The target was an OB-fold protein from Enterobacteriaceae.

Target sequence: MNMMISYQELVRTFPSMTNPEQSQVADSKPKVPASDDAIYRTKALALAELYKANEVAADDKIGGRKVEVTGTVQDITKNFTDDVVLKLESGNRFMPVSLSMSDSEKAKASKLEKGQKITVTCEKMQFFIGAPSGGNCTFN

Starting minibinder sequence: DKELLKSLYKISKFAFEMRNLKIKISEEELRNRYQKNKKLLKYLYKKQKRKGNKKIAEFLKIMSSQLETDFKYAIEELYFQ

Here is the predicted structure of the unmutated complex.
Amino acid sequence: MNMMISYQELVRTFPSMTNPEQSQVADSKPKVPASDDAIYRTKALALAELYKANEVAADDKIGGRKVEVTGTVQDITKNFTDDVVLKLESGNRFMPVSLSMSDSEKAKASKLEKGQKITVTCEKMQFFIGAPSGGNCTFN
Amino acid sequence: DKELLKSLYKISKFAFEMRNLKIKISEEELRNRYQKNKKLLKYLYKKQKRKGNKKIAEFLKIMSSQLETDFKYAIEELYFQ
């Protein structure tokens, strides 16, 4: 295995750069309009396994819902846009479940410690570069 | 956008080398390459955000966070070898 990220993964991730008319995943489930009381609840380990087994099936199962993730804090970091990113243990330390915290939760997130068990709800969940990535996450 | 794809490919190759611990350079050079690629990702992010390419900009942020994880553990492996 020569590379973790192949050209095929890059094209799949950015179809608009190679074909501006179409996106590979845009029409399958761009939005689930009305299942907000059906939050997809999972553990970080299970979420990582779900995506690892079949990314398309994982996206279908989640159905565009908000995702509640429970897991153990592996790391707490800041990116170059000053967002706090919470990384939960996934069974592979190179591939944690990465949760971008909403601006309102930055102070709480910054006080977490490695090894702490937490639960957050994310507005969306995607699979990027071999790991689940959640956006606009808040503490329960 | 061929230049964006070329940049992403080079950065992903660097990330793969770190993730598989196939580093044959000094710690100092590894840190320098990491910082250079992180700055490149920040530059590309700002460029894509200005163009209104929100999906690509979000991907670049995630890629940067993943590169940091790869770097952290690659450095640890070098240090304890």

All structures and binding effects described here were computed, and experiments would be needed to confirm them.

## Trial 1: Positions 5 and 76

The binder substitutions p.Leu5Asp and p.Glu76Tyr left the ranking essentially unchanged, so the starting design remained the baseline. In helix 1, Leu5 had rested against target Met17, whereas the charged aspartate found no lasting partner. Position 76, in helix 3, only grazed target Arg93 with either side chain.

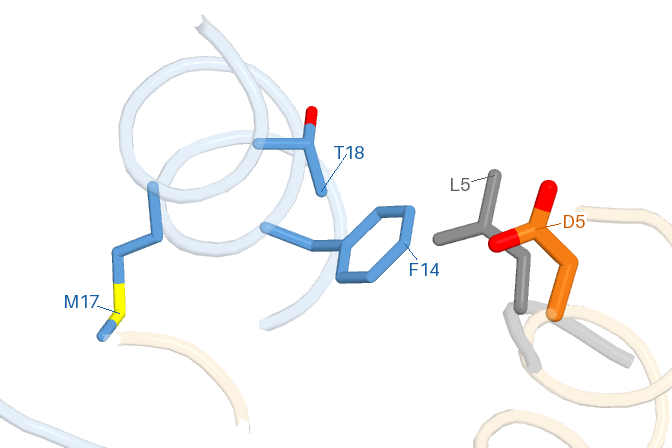
Binder p.Leu5Asp near target Phe14 and Met17, with the old side chain gray, the new one orange and target residues blue. Each close-up shows one of several predicted models, with close polar atoms joined by dashes; some don't hold up in repeat predictions, and the text doesn't count them.

## Trial 2: Positions 43 and 70

Together, p.Tyr43Arg and p.Asp70Ala gave a predicted gain and entered the baseline. Position 43, in helix 2, stayed clear of the target, and position 70, in helix 3, still only brushed target Phe94. Elsewhere, binder Arg19 and Gln66 gained hydrogen bonds to the backbone of target Ile129 and Phe128, respectively, while contacts with target Gln74 and Thr77 lapsed. Removing a carboxylate beside an aromatic ring may have helped, but neither substitution was tested alone.

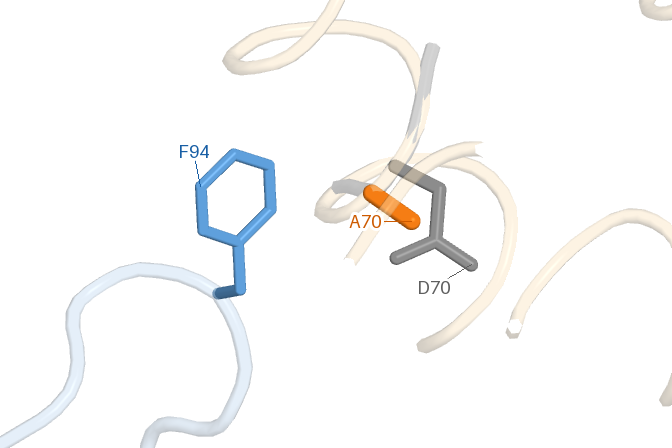
Binder p.Asp70Ala beside target Phe94.

## Trial 3: Positions 62 and 66

With p.Ile62Tyr and p.Gln66Ile in helix 3, the design ranked far worse and was discarded. Tyr62 kept the contact with target Phe128 and added hydrogen bonds to the backbone of target Ile129 and Ala131. Ile66, however, lost glutamine's hydrogen bond to the target Phe128 backbone, and binder Arg19 lost its bond to target Ile129. The new bonds apparently could not compensate.

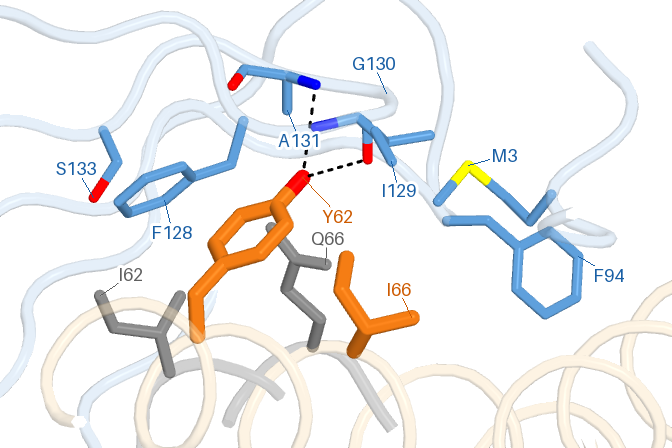
Binder p.Ile62Tyr and p.Gln66Ile with target Phe128, Ile129 and Ala131.

## Trial 4: Positions 9 and 77

Combining p.Tyr9Lys with p.Glu77Asp brought a predicted loss, and neither was kept. Tyr9, in helix 1, had lain against target Met3 and Met4, while lysine scarcely reached target Ile5. In helix 3, the shorter Asp77 preserved the salt bridge to target Arg93 but no longer packed against it. Thinner packing at either site could have been responsible.

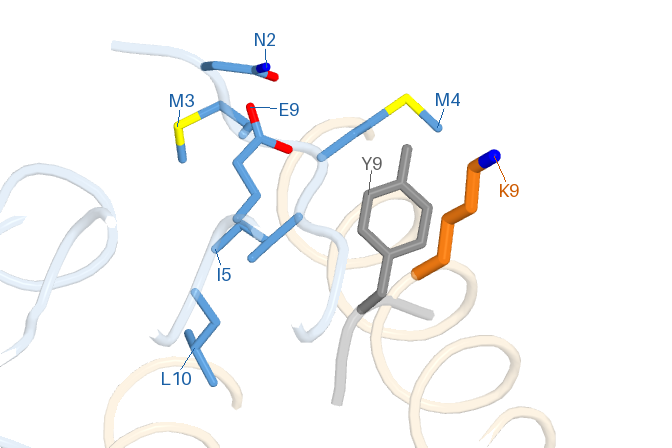
Binder p.Tyr9Lys near target Met3, Met4 and Ile5.

## Trial 5: Positions 19 and 69

The pair p.Arg19Lys and p.Thr69Leu ranked far worse, leaving the baseline intact. The variant could not be placed reliably on the target. Arg19, in helix 1, had contacted target Phe94 and Met95 and bonded to the Ile129 backbone. Thr69, in helix 3, had hydrogen-bonded to target Lys87. Lysine lacks arginine's broad guanidinium group and leucine has no hydroxyl, so either could have removed a polar anchor.

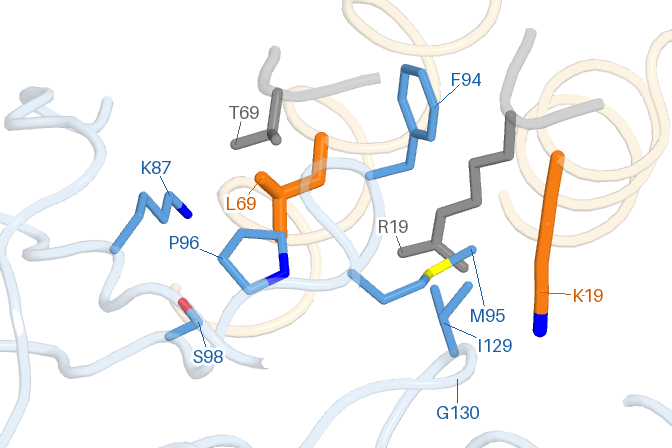
Binder p.Arg19Lys and p.Thr69Leu with target Lys87, Phe94 and Ile129.

## Trial 6: Position 59

On its own, p.Phe59Leu produced a predicted gain and was carried forward. Leucine sat against target Phe14 and Phe128, just as phenylalanine had. Away from this helix 3 site, binder Tyr9 reached target Ser6, and binder Asn20 bonded to the backbone of target Asn2. The smaller hydrophobic side chain may have fitted the two rings more comfortably, letting the binder settle.

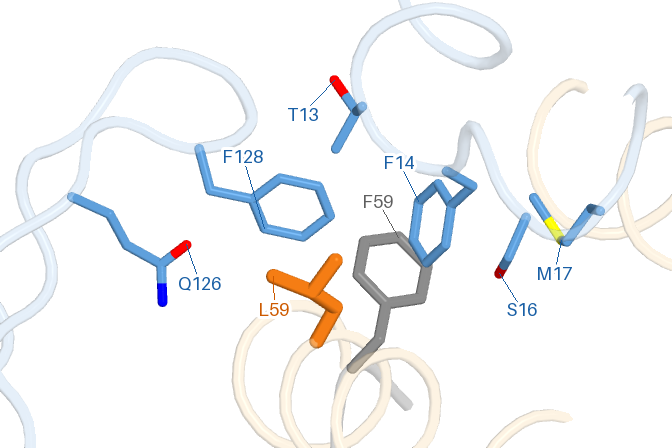
Binder p.Phe59Leu beside target Phe14 and Phe128.

## Trial 7: Positions 61 and 66

The helix 3 substitutions p.Lys61Arg and p.Gln66Asn led to a large predicted loss and were dropped. Arg61 retained the packing against target Phe80 and Thr81 and the salt bridge to Asp83. Binder Asn66 still bonded to the target Phe128 backbone. These local contacts did not explain the result, although more distant ones with target Asn2 and Tyr7 disappeared, perhaps reflecting a subtly altered fit.

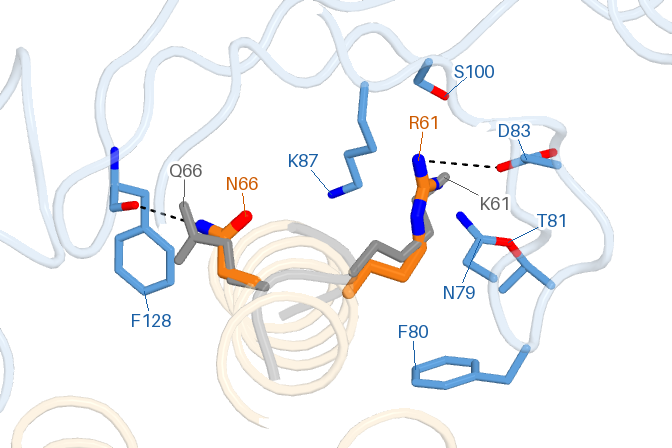
Binder p.Lys61Arg and p.Gln66Asn with target Phe80, Asp83 and Phe128.

## Trial 8: Positions 8 and 73

A variant carrying p.Leu8Phe and p.Tyr73Phe ranked far worse and was set aside. In helix 1, Phe8 stayed against target Leu10 and Phe14 but exchanged Met17 for Phe128. In helix 3, Phe73 kept target Arg93 and Phe94 as partners and added Gln74. Binder Asn20 lost its bond to target Asn2. Extra bulk at position 8 or the missing hydroxyl at 73 might have contributed.

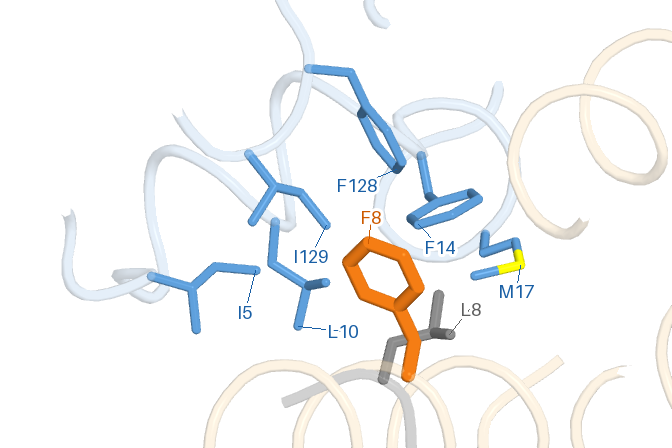
Binder p.Leu8Phe among target Leu10, Phe14, Met17 and Phe128.

## Trial 9: Positions 5 and 16

In helix 1, p.Leu5Phe and p.Phe16Lys gave a predicted loss, so the baseline stood. Leu5 had touched target Tyr7, Leu10, Val11 and Met17, whereas phenylalanine met Leu10 and Phe14. Binder Phe16 had covered target Asn2, Met3 and Met4, and lysine held none of them. Giving up an aromatic face against two methionines was a plausible cause.

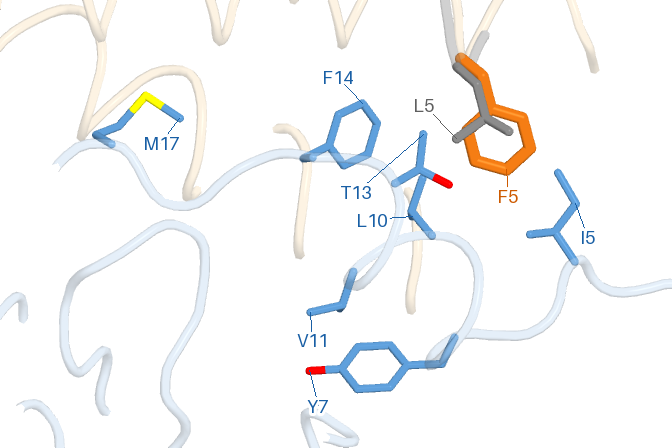
Binder p.Leu5Phe near target Leu10, Phe14 and Met17.

## Trial 10: Position 77

The single substitution p.Glu77Asp ranked level with the baseline and was not adopted. Both acids formed the salt bridge to target Arg93, suggesting that this baseline could tolerate a side chain one methylene shorter.

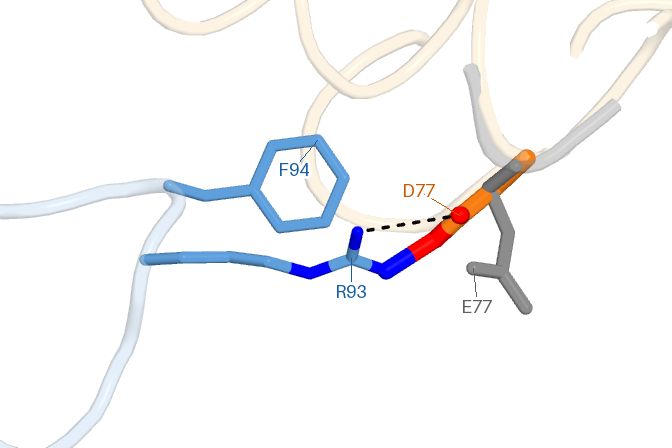
Binder p.Glu77Asp with target Arg93 and Phe94.

## Trial 11: Positions 5 and 66

Introducing p.Leu5Met and p.Gln66Gly caused a large predicted loss, and both were abandoned. No dependable model of the complex emerged. Glycine could not reproduce the side-chain hydrogen bond from binder Gln66 to target Phe128, and it tends to destabilize helices. That made it the likelier cause, since methionine preserved the hydrophobic character of position 5.

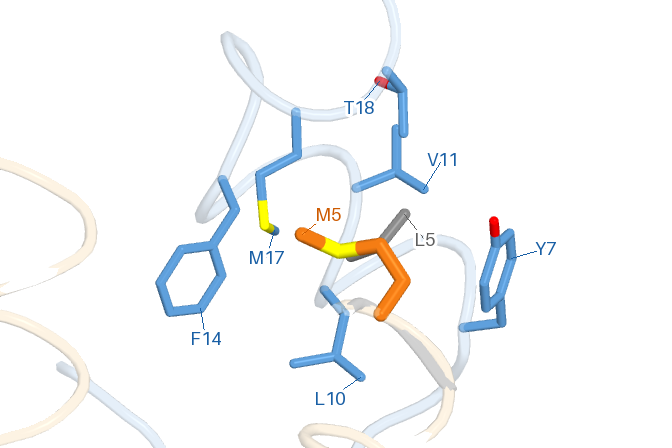
Binder p.Leu5Met, laid onto the earlier design's pose, near target Tyr7, Leu10, Val11 and Met17.

## Trial 12: Positions 1 and 18

With p.Asp1Phe and p.Met18Tyr, the binder ranked far worse, and the baseline was retained. At the binder's N-terminus, a hydrogen bond between its backbone and that of target Met17 gave way to packing. Position 18, in helix 1, still only skimmed target Phe94, but binder Phe16 and Arg19 lost their hold on target Asn2. The larger tyrosine may have disturbed these neighbors.

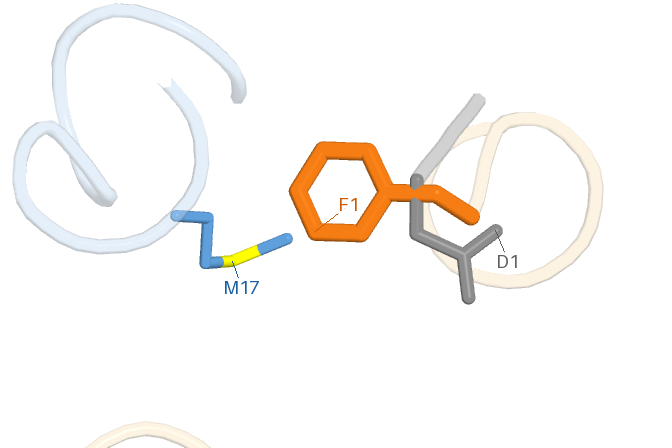
Binder p.Asp1Phe beside target Met17.

## Trial 13: Positions 1 and 59

Pairing p.Asp1Phe with p.Leu59Met resulted in a predicted loss, and neither went forward. Phe1 lost the backbone hydrogen bond to target Met17 and hardly touched that residue. Binder Met59 kept target Phe14 and Phe128 as partners and added Thr13. Both variants containing Phe1 had fared poorly, which cast suspicion on it without isolating its effect.

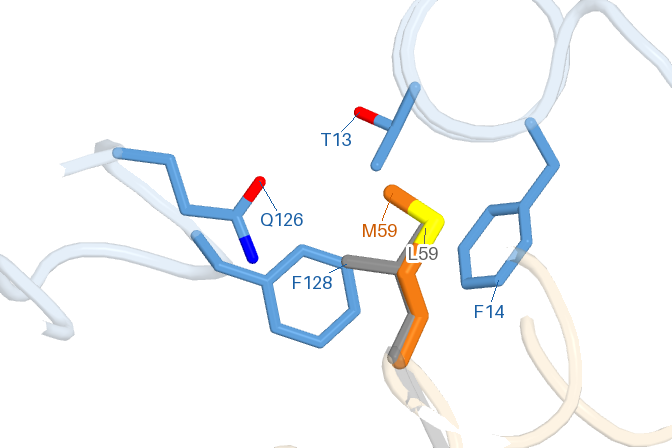
Binder p.Leu59Met with target Thr13, Phe14 and Phe128.

## Trial 14: Positions 9 and 64

The substitutions p.Tyr9Phe and p.Ser64Glu made no appreciable difference to the ranking and were not kept. Like tyrosine, Phe9 lay against target Ser6, Tyr7 and Leu10, so the hydroxyl seemed dispensable. In helix 3, Glu64 stayed against target Phe80 and added a hydrogen bond to its backbone, with no evident net benefit.

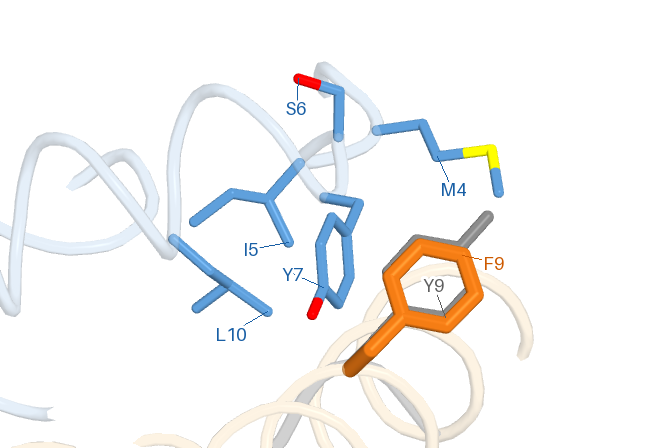
Binder p.Tyr9Phe near target Ser6, Tyr7 and Leu10.

## Trial 15: Positions 5 and 8

The helix 1 pair p.Leu5Met and p.Leu8Met ranked better and joined the baseline. Met5 kept target Leu10 and Met17 while trading Tyr7 and Val11 for Phe14. Binder Met8 released target Leu10 and Met17 and retained Phe14. Binder Leu4 also moved onto that ring, and binder Tyr9 and Ser12 reached target Ile5 and Met4, respectively. The flexible methionines may have let the helix gather more closely around target Phe14.

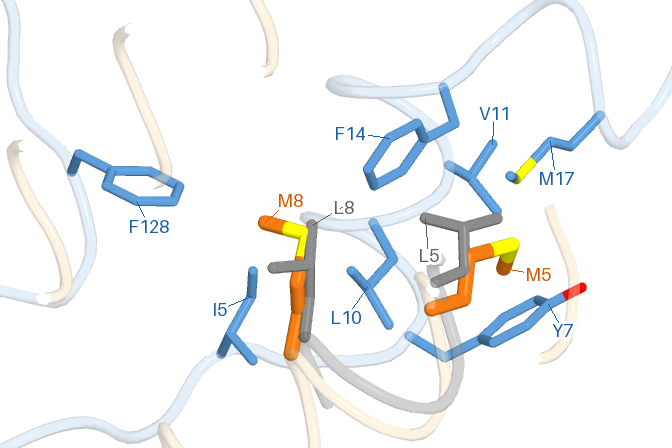
Binder p.Leu5Met and p.Leu8Met with target Leu10, Phe14 and Met17.

## Trial 16: Position 77

Applied to the new baseline, p.Glu77Asp produced a large predicted loss and was rejected. The salt bridge to target Arg93 survived, but binder Ser12 and Arg19 lost hydrogen bonds to the backbone of target Ile5 and Met3, respectively. The same substitution had been neutral in trial 10, so the repacked interface may have depended more on glutamate's reach.

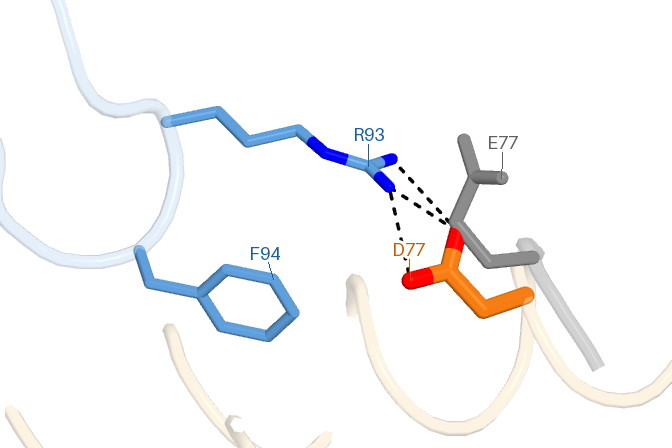
Binder p.Glu77Asp beside target Arg93 and Phe94.

## Trial 17: Positions 9 and 77

The combination of p.Tyr9Lys and p.Glu77Asp again ranked worse, leaving the baseline as it was. Lysine lost tyrosine's contact with target Ile5, while Asp77 still paired with target Arg93. The binder shifted, separating its Leu4 from target Phe14 and its Ser12 from target Met4 and Ile5. The contacts did not show why the predicted loss was milder than with p.Glu77Asp alone.

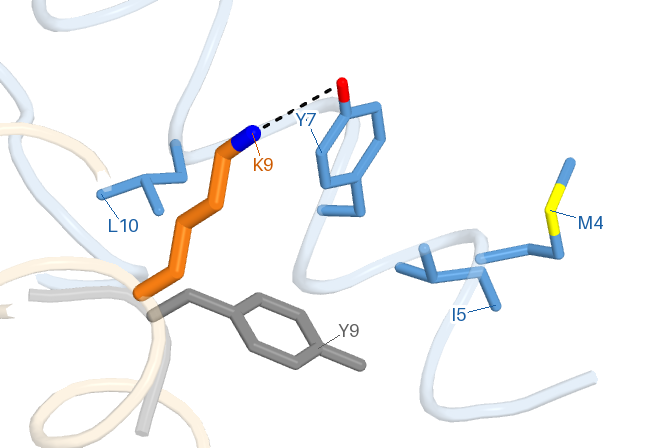
Binder p.Tyr9Lys near target Met4, Ile5, Tyr7 and Leu10.

## The resulting design

The best design came from trial 15 and ranked far better than the start, with a confidently predicted interface. It carried p.Leu5Met, p.Leu8Met, p.Tyr43Arg, p.Phe59Leu and p.Asp70Ala.

Final sequence: DKELMKSMYKISKFAFEMRNLKIKISEEELRNRYQKNKKLLKRLYKKQKRKGNKKIAELLKIMSSQLETAFKYAIEELYFQ

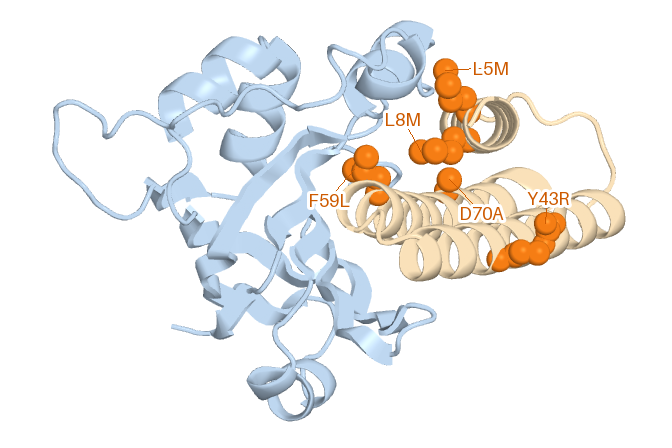
The final complex, with the target pale blue, the binder pale orange and side chains that differ from the start as orange spheres.

## What the predictions favored

Around target Leu10, Phe14, Met17 and Phe128, the predictions favored nonaromatic hydrophobic side chains: methionines together at binder positions 5 and 8, and leucine at 59. Along target Met3 to Ile5, they favored designs with aromatic residues at binder positions 9 and 16.

The best-ranked designs also kept a set of polar anchors. Binder Arg19 and Gln66 bonded to the target backbone at Ile129 and Phe128, and binder Thr69 to target Lys87. Binder Lys61, Lys72 and Glu77 formed salt bridges with target Asp83, Asp75 and Arg93, respectively. Outside the main contacts, binder Arg43 and Ala70 were favored as a pair.

The changes to avoid, on evidence from paired substitutions, were replacing Gln66, altering Arg19 and Thr69 together, placing lysine at 9 or 16, and placing phenylalanine at 1, 5 or 8. At position 77, the predictions favored glutamate over aspartate once the methionines were present, even though both acids made the salt bridge.